The target is a DinB-like domain-containing protein from Bacillaceae.

Target sequence: MDYMDYNEQVRQQLIKSVSSLSDEQLNTWVTEGNWTIAQVLEHLYLIETSIATMIAHTLTYGVSEPVEKKPIHLTIDRSKKVEAPDFARPSDRFFSRHELEEKLHQSRQRLREVAQQANEADLETKSFSHPIFGPLNLKQWVEFVGYHEQRHLLQIEEIKAHLS

Starting binder: SEEGLSPEEKYQLMMERIYERYMKELFEKMVEDSPRMTREVEEAAKTSPELAAEAAERLKQSIIYYLLQAFIASLLFQ

Here is the predicted structure of the unmutated complex.
């Protein structure tokens, strides 16, 4: 429960950050080849939903093998960026702010449900692999969603600075 | 080949190689697991429909596991 405090704080900041923006601003490309704010928000929805689903799967089918905690807070750092390959580009679809906030509410509810229903031992002893950090236990996967969201909140602030 | 690249270009190349290795390893594990688990379903069917259904569920969940990991990895490199 308290290990989700950061996730909730970042989500509050995220919603506040976009609350003054029109739907048109959310879907505006400010720099060629980069994402819109709407695309960043949909990306956050996809990641959270997918991680929550994978946590649920691992709770049911995973093996209890403790793994070392990893320095997942490093994912916040925006000083190094990687361009997405074409197949992983977010949709160019127009999204309203209301639609995106609804999706983000749903993905957060899913994450809360899987974390709340899990026993503490499984959260700490079951794991699945992160492509960079290696295996993360399920508790760290829940926490990772917050650090990943913080990384993209910084990206949203950068985009906002270019909106006139 | 990396000589003359900017720090940003070197980082991009490194991350692409990490991603490609991870995806290759996932694919190789899926290719190794799927025929074995299919045989497990076939063997369970010789015993009972219930055991066959249990083995088939495990095969389905194994495929979902690899597909979800691949999808998450694709998203995390963005």
């Amino acid at each position: 429960m308290d290990y989700m405090d950061y996730n909730e704080q970042v989500r509050q900041q995220l919603i506040k950050s976009v609350s003054s923006l029109s739907d048109e601003q959310l879907n505006t490309w400010v720099t060629e080849g980069n994402w819109t704010i709407a695309q960043v928000l949909e990306h956050l929805y996809l990641i959270e939903t997918s991680i929550a689903t994978m946590i649920a799967h691992t709770l049911t089918y995973g093996v209890s093998e403790p793994v070392e905690k990893k320095p997942i807070h490093l994912t916040i750092d925006r000083s190094k960026k990687v361009e997405a390959p074409d197949f992983a580009r977010p949709s160019d679809r127009f999204f309203s702010r209301h639609e995106l906030e609804e999706k983000l509410h749903q993905s957060r509810q899913r994450l809360r449900e899987v974390a709340q229903q899990a026993n503490e031992a499984d959260l700490e002893t079951k794991s699945f692999s992160h492509p960079i950090f290696g295996p993360l236990n399920l508790k760290q996967w829940v926490e990772f969603v917050g650090y990943h969201e913080q990384r993209h909140l910084l990206q949203i602030e950068e985009i906002k600075a270019h909106l006139s | 080949s990396e000589e003359g690249l900017s720090p940003e270009e070197k980082y991009q190349l490194m991350m692409e190689r990490i991603y490609e290795r991870y995806m290759k390893e996932l694919f190789e594990k899926m290719v190794e697991d799927s025929p074995r688990m299919t045989r497990e379903v076939e063997e369970a069917a010789k015993t009972s429909p219930e055991l066959a259904a249990e083995a088939a569920e495990r095969l389905k969940q194994s495929i979902i596991y690899y597909l979800l990991q691949a999808f998450i990895a694709s998203l995390l490199f963005q």

Every structure and effect described here is a computed prediction, and no binding has been measured.

The first candidate mutates binder Tyr11 to Val in helix 1, where the tyrosine rests against the target's loop residues Lys80 and Val82. The modelled interaction is about as strong as that of the starting design, which remains the baseline. Valine reaches only Lys80, but neighbouring contacts shift and may compensate: binder Gln12 gains a hydrogen bond to the backbone of target Lys81, and binder Glu16 meets Val82.

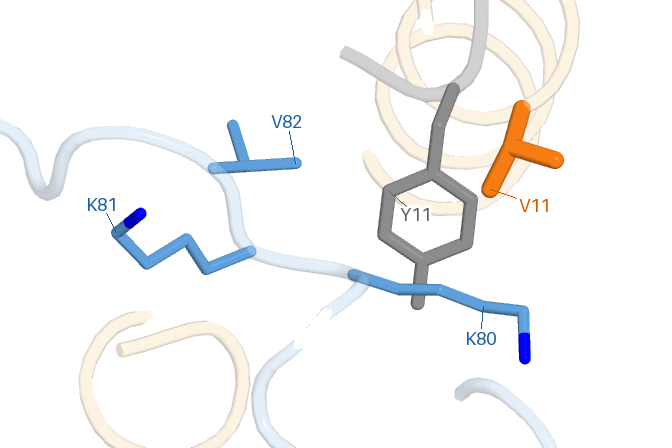
Tyr11 to Val, with the old side chain in gray, the new one in orange, and target Lys80, Lys81 and Val82 in blue. Here and below, any dashes link polar atoms that lie close in one sampled model; the text follows the consensus of the predictions, so the two can differ.

Ala73 to Tyr and Leu76 to Pro come together in the binder's helix 2. Ala73 touches target Pro131, while Leu76 sits among target Ile47, His130, Pro131, Trp141 and Phe144. The modelled interaction gets far weaker, and the binder cannot be placed reliably. Proline probably disturbs the helix and vacates a hydrophobic pocket, while tyrosine may crowd Pro131; either could be responsible.

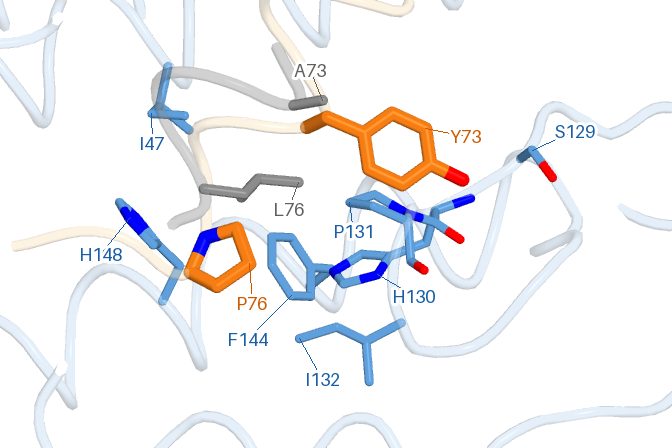
Ala73 to Tyr and Leu76 to Pro, laid onto the baseline pose near target Ile47, Pro131 and Phe144.

The next candidate pairs Tyr22 to Gln with Gln61 to Leu. Binder Tyr22 hydrogen-bonds to the backbone of target Ser129 and lies against Pro131; binder Gln61 hydrogen-bonds to target His57 and touches target Tyr61. The result is a much weaker modelled interaction with an uncertain pose. Losing the ring at one site or the polar amide at the other could explain it.

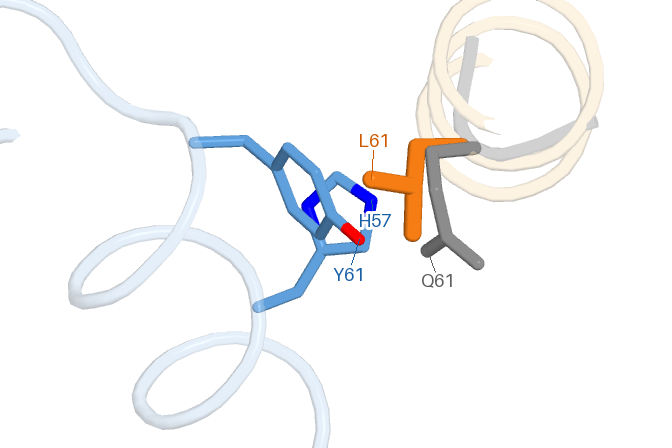
Gln61 to Leu, overlaid on the baseline pose beside target His57 and Tyr61.

Binder Tyr22 to Ser, at the same target loop, is combined with Ile72 to Leu, where isoleucine fits against Ser50, Ile51 and Met54 on a target helix. The modelled interaction weakens, and the new contacts are too uncertain to read. Serine is probably too small to replace the ring, although leucine's different branching may also fit poorly.

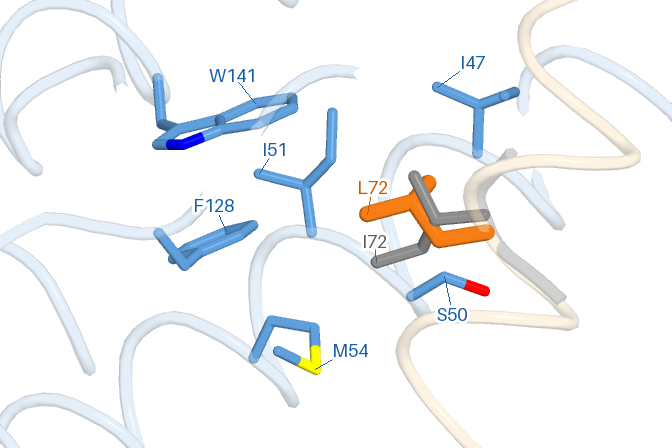
Ile72 to Leu among target Ser50, Ile51, Met54 and Trp141.

Leu75 to Ala shortens a binder side chain that touches target His43, Leu46 and Ile47. The modelled interaction holds steady, and the mutation is not kept. Alanine retains Ile47 while binder Phe71 picks up Leu46, which may help cover the loss.

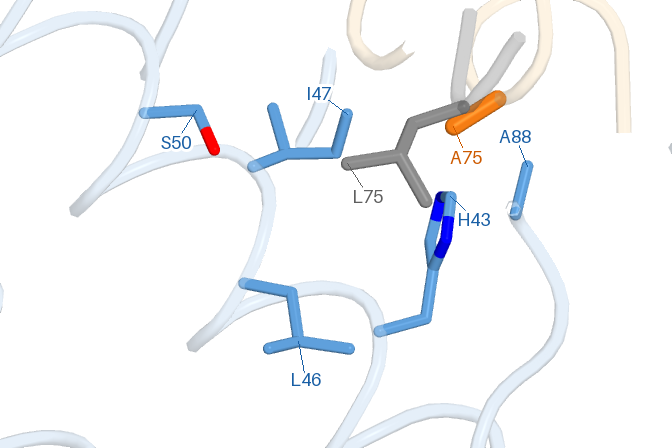
Leu75 to Ala beside target His43, Leu46 and Ile47.

In the binder's tail, Phe77 to Leu replaces a ring lying against target Pro131 and Ile132. Little changes in the strength of the modelled interaction, so the baseline stands. Leucine touches target Val82 and Ile132, and its backbone hydrogen-bonds to target Arg151 and the Val82 backbone. The tail seems able to settle in more than one way.

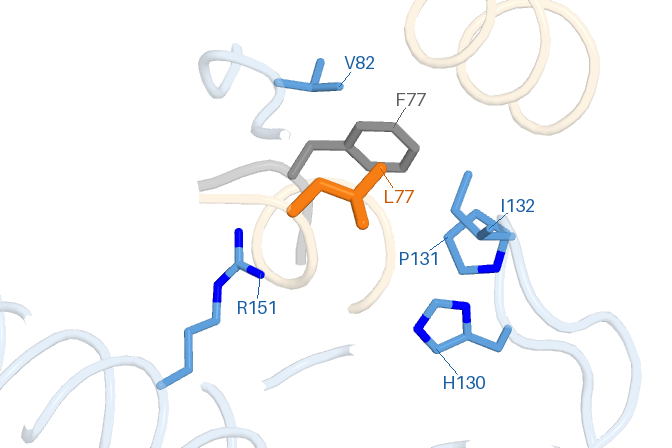
Phe77 to Leu with target Val82, Pro131, Ile132 and Arg151.

Leu68 to Phe alters the binder's helix 2 where it meets target Met54. The modelled interaction gets weaker, with no dependable placement for the new residue. Both side chains are hydrophobic, so the ring's size or shape is the likely difficulty.

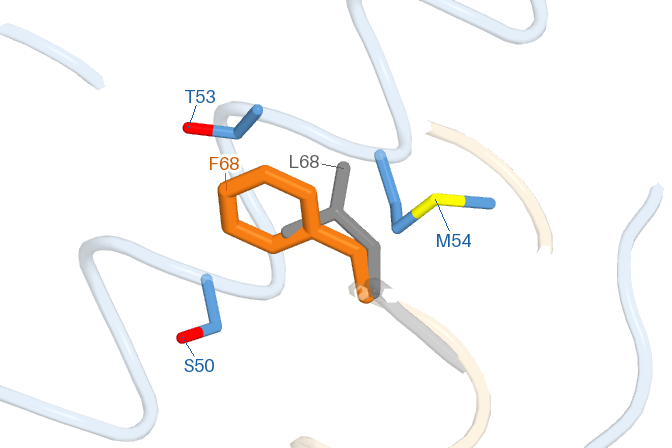
Leu68 to Phe facing target Ser50, Thr53 and Met54.

Another candidate combines Gln12 to Tyr with Leu76 to Arg. Binder Gln12 touches target Val82 and hydrogen-bonds to the Glu83 backbone, while Leu76 fills the pocket around target Ile47 and Phe144. The modelled interaction becomes far weaker and the pose is unresolved. Burying a charge in that pocket is a plausible cause, but a cost at position 12 cannot be excluded.

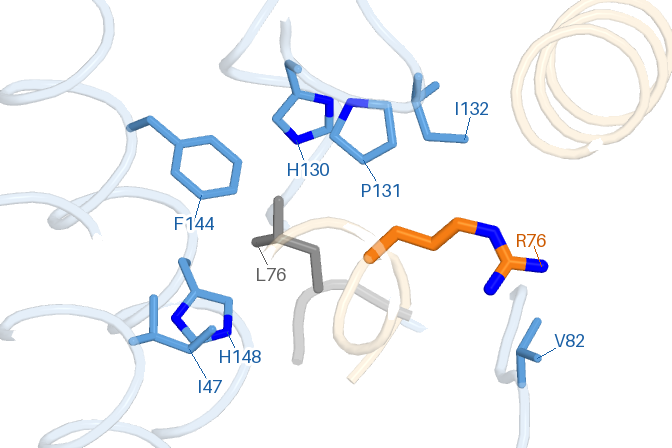
Leu76 to Arg near target Ile47, His130, Pro131 and Phe144.

Binder Gln61 to Arg is tried with Phe77 to Trp. The glutamine contacts target His57 and Tyr61, and the phenylalanine target Pro131 and Ile132. The modelled interaction stays about level, and neither mutation is carried forward. Arginine leaves His57 and hydrogen-bonds to target Tyr61, while tryptophan moves to target Val82, Ala84 and Pro85. Gains and losses may roughly cancel.

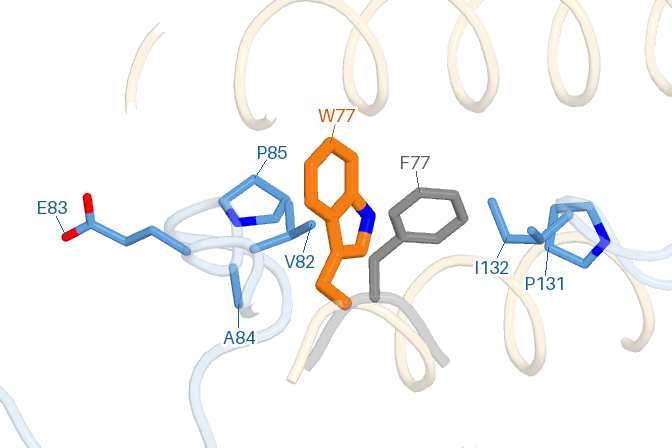
Phe77 to Trp with target Val82, Ala84, Pro85, Pro131 and Ile132.

Tyr65 to Gly removes a side chain from the binder's helix 2 that presses on target Met54 and His57. The modelled interaction gets far stronger, and this candidate becomes the baseline. Glycine hardly reaches either residue, but binder Tyr22 and Gln69 each gain a hydrogen bond to target Ser129. Although glycine usually costs helix stability, removing the bulky ring may let the helix seat better: a residue can make contacts and still be in the way.

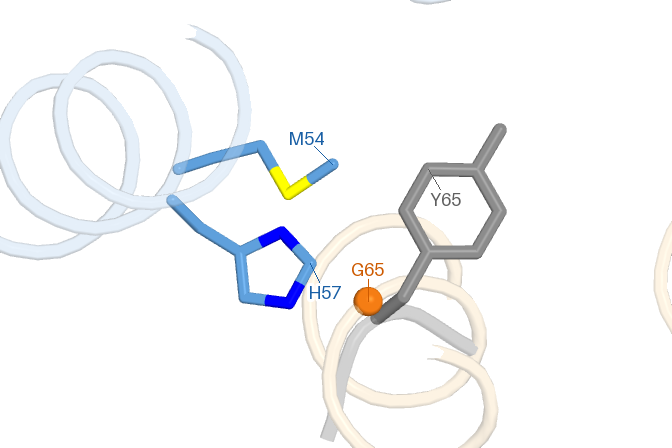
Tyr65 to Gly opposite target Met54 and His57.

On the Gly65 baseline, binder Gln61 to Arg is tried alone, replacing the amide that hydrogen-bonds to target His57 beside target Tyr61. The modelled interaction weakens. Arginine keeps the Tyr61 contact and the bond from its own backbone to His57, but the side-chain bond disappears, as does that between binder Gln69 and target Ser129. Unlike in the earlier pairing, it forms no hydrogen bond to Tyr61, which may explain the different outcome.

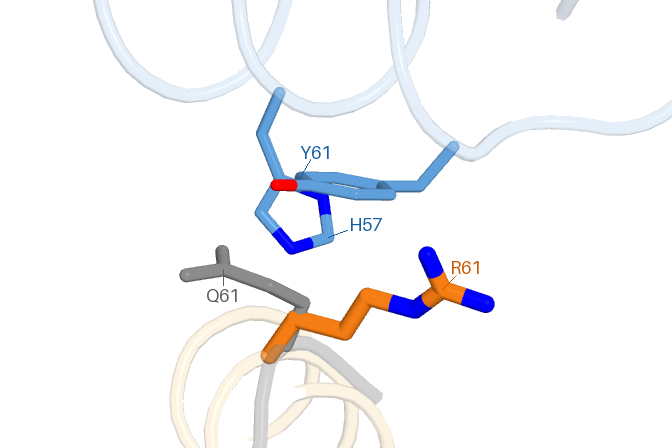
Gln61 to Arg beside target His57 and Tyr61.

Tyr11 to Leu and Tyr22 to Phe change binder residues that contact target Lys80 through Val82 and Ser129 through Pro131, respectively. The modelled interaction is essentially unchanged, and the baseline stays. Leucine keeps only Lys80, while phenylalanine still rests on Ser129 and Pro131 without the hydrogen bonds. This suggests that the ring at 22 matters more than its hydroxyl.

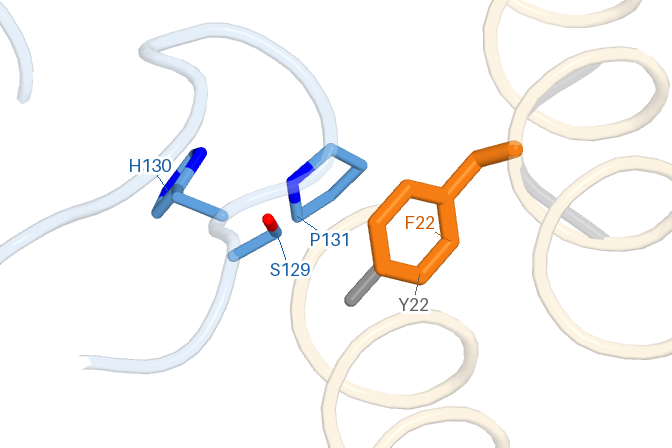
Tyr22 to Phe against target Ser129, His130 and Pro131.

Next come Arg21 to Trp and Gln78 to His. Binder Arg21 has no consistent target contact, whereas the terminal Gln78 touches target Trp35, His43 and Ala84. A weaker modelled interaction follows. Tryptophan finds no lasting partner either, histidine shifts to target Ala84, Pro85 and Ala88, and binder Ser74 loses target Phe87. Leaving Trp35 and His43 may be the cost, though position 21 could act indirectly.

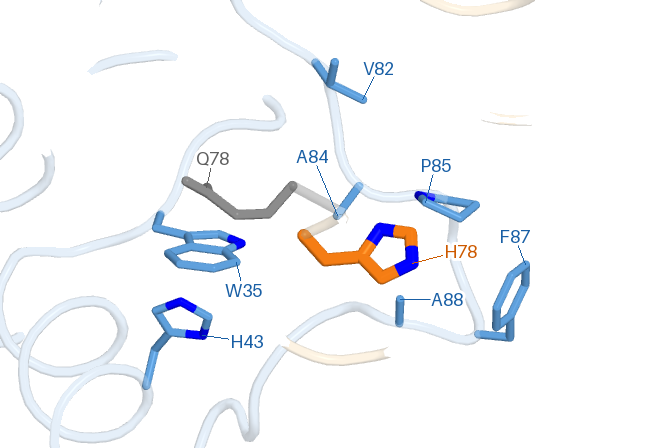
Gln78 to His with target Trp35, His43, Ala84, Pro85 and Ala88.

Binder Tyr11 to Val now accompanies Tyr22 to Phe, again replacing the tyrosines on the target's Lys80 and Ser129 loops. The modelled interaction is neither clearly stronger nor weaker, and the pair is not adopted. Valine touches Lys80, phenylalanine keeps Ser129 and Pro131, and binder Met15 and Glu16 gain target Lys80 and Val82, respectively. Neighbours again appear to cover for a smaller residue at 11.

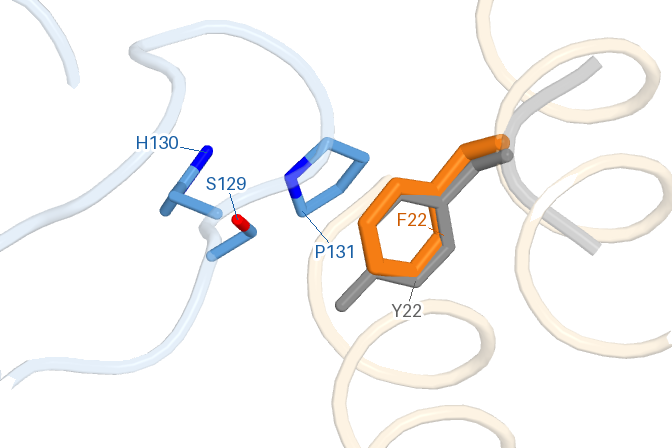
Tyr22 to Phe beside the target loop from Ser129 to Pro131.

Gly65 to His is paired with Gln78 to Phe. Binder Gly65 only grazes target Met54 and His57, and Gln78 meets target Trp35, His43 and Ala84. The modelled interaction loses strength. Histidine presses on Met54 and His57 as tyrosine did, binder Tyr22 loses a hydrogen bond to target Ser129, and phenylalanine lies along target Val82 through Pro85 and Ala88. Renewed crowding at 65, the displaced terminal residue, or both could account for it.

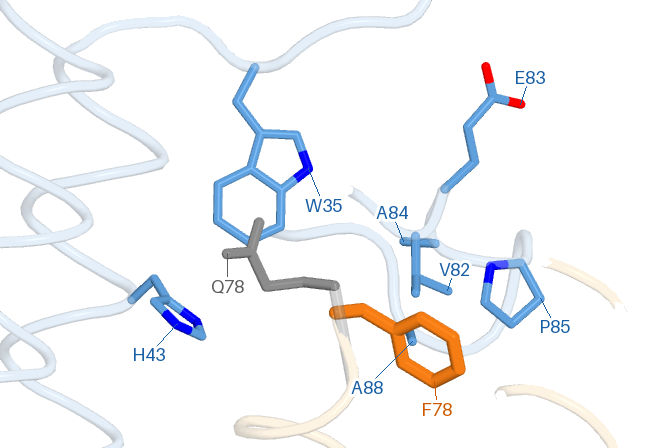
Gln78 to Phe with target Trp35, His43 and Val82 through Pro85.

Tyr22 to Phe is then combined with Phe71 to Lys. Binder Tyr22 lies along target Ser129 through Pro131, and Phe71 rests on target Ser50. The modelled interaction gets stronger, and both mutations join Gly65 in the baseline. Phe22 stays on its loop and lysine scarcely touches Ser50, while binder Leu68 gains target His57 and binder Ile72 gains target Phe128. Since the other Phe22 pairings are neutral, removing the ring at 71 may ease the fit of helix 2, but neither mutation is tested alone.

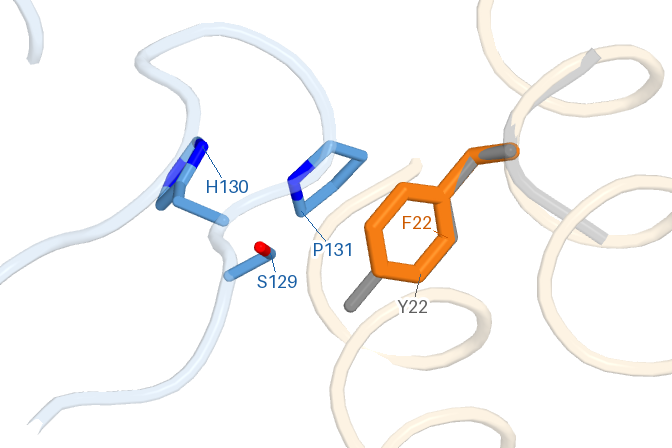
Tyr22 to Phe alongside target Ser129, His130 and Pro131.

Glu42 to Ile changes a binder residue in helix 1 with no persistent target contact. The modelled interaction remains much the same, and glutamate is retained. Isoleucine also stays clear of the target, which probably explains the lack of effect.

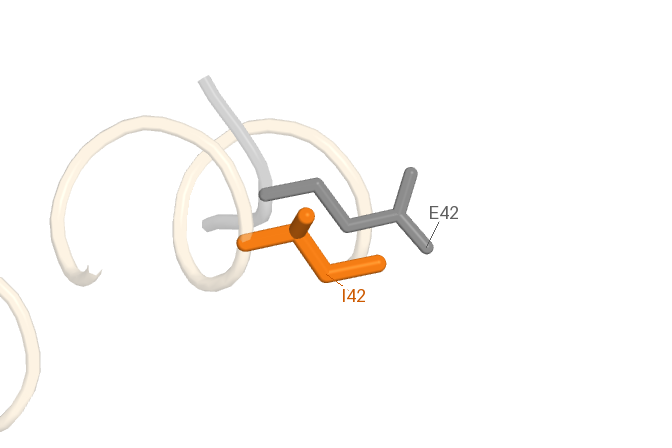
Glu42 to Ile, with no target residue near enough to draw.

Ile64 to Gln comes with Leu76 to Phe. Binder Ile64 just brushes target His57, and Leu76 occupies the pocket of target Ile47, His130, Pro131, Trp141 and Phe144. The modelled interaction gets weaker. Both new residues keep the same partners, so the contacts do not explain the result. The ring may fit the pocket less well, or glutamine may disturb the binder's own packing.

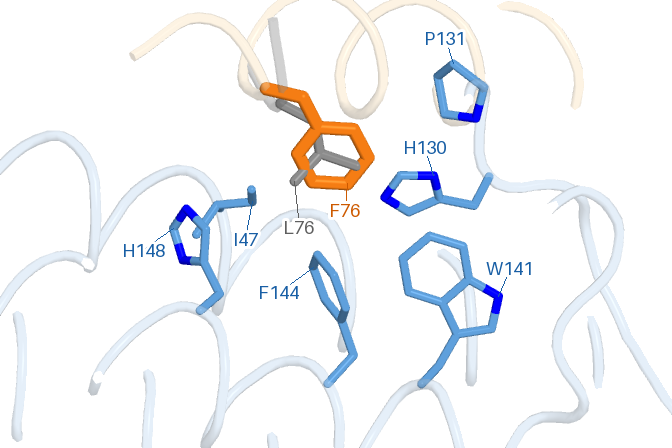
Leu76 to Phe among target Ile47, His130, Pro131, Trp141 and Phe144.

The best design overall carries Tyr22 to Phe, Tyr65 to Gly and Phe71 to Lys. Its modelled interaction is far stronger than the starting design's, and its interface is predicted with confidence.

Final binder: SEEGLSPEEKYQLMMERIYERFMKELFEKMVEDSPRMTREVEEAAKTSPELAAEAAERLKQSIIGYLLQAKIASLLFQ

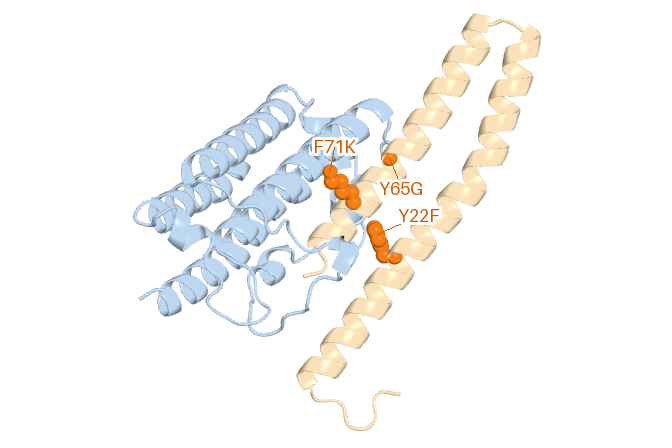
The final complex, with the target in pale blue, the binder in pale orange and the side chains that differ from the start as orange spheres.

The predictions favor a binder whose helix 2 presents aliphatic side chains: Leu68 against target Met54, Ile72 against target Ser50, Ile51 and Phe128, and Leu76 in the pocket lined by target Ile47, Trp141 and Phe144. Beside these, the clearest preference is for minimal bulk at binder position 65, and lysine serves well at 71 in company with Phe22. The favored designs also keep an aromatic ring at 22 against target Pro131, glutamine at 61 to hydrogen-bond with target His57, and glutamine at 78 near target Trp35 and His43. Binder positions 11, 42, 75 and 77 tolerate the replacements tried. The predictions argue against rings at 65 and 68, and against arginine at 61 once Gly65 is present. On the less certain evidence of paired mutations, they also disfavor proline, arginine or phenylalanine at 76, serine or glutamine at 22, and rings at 78.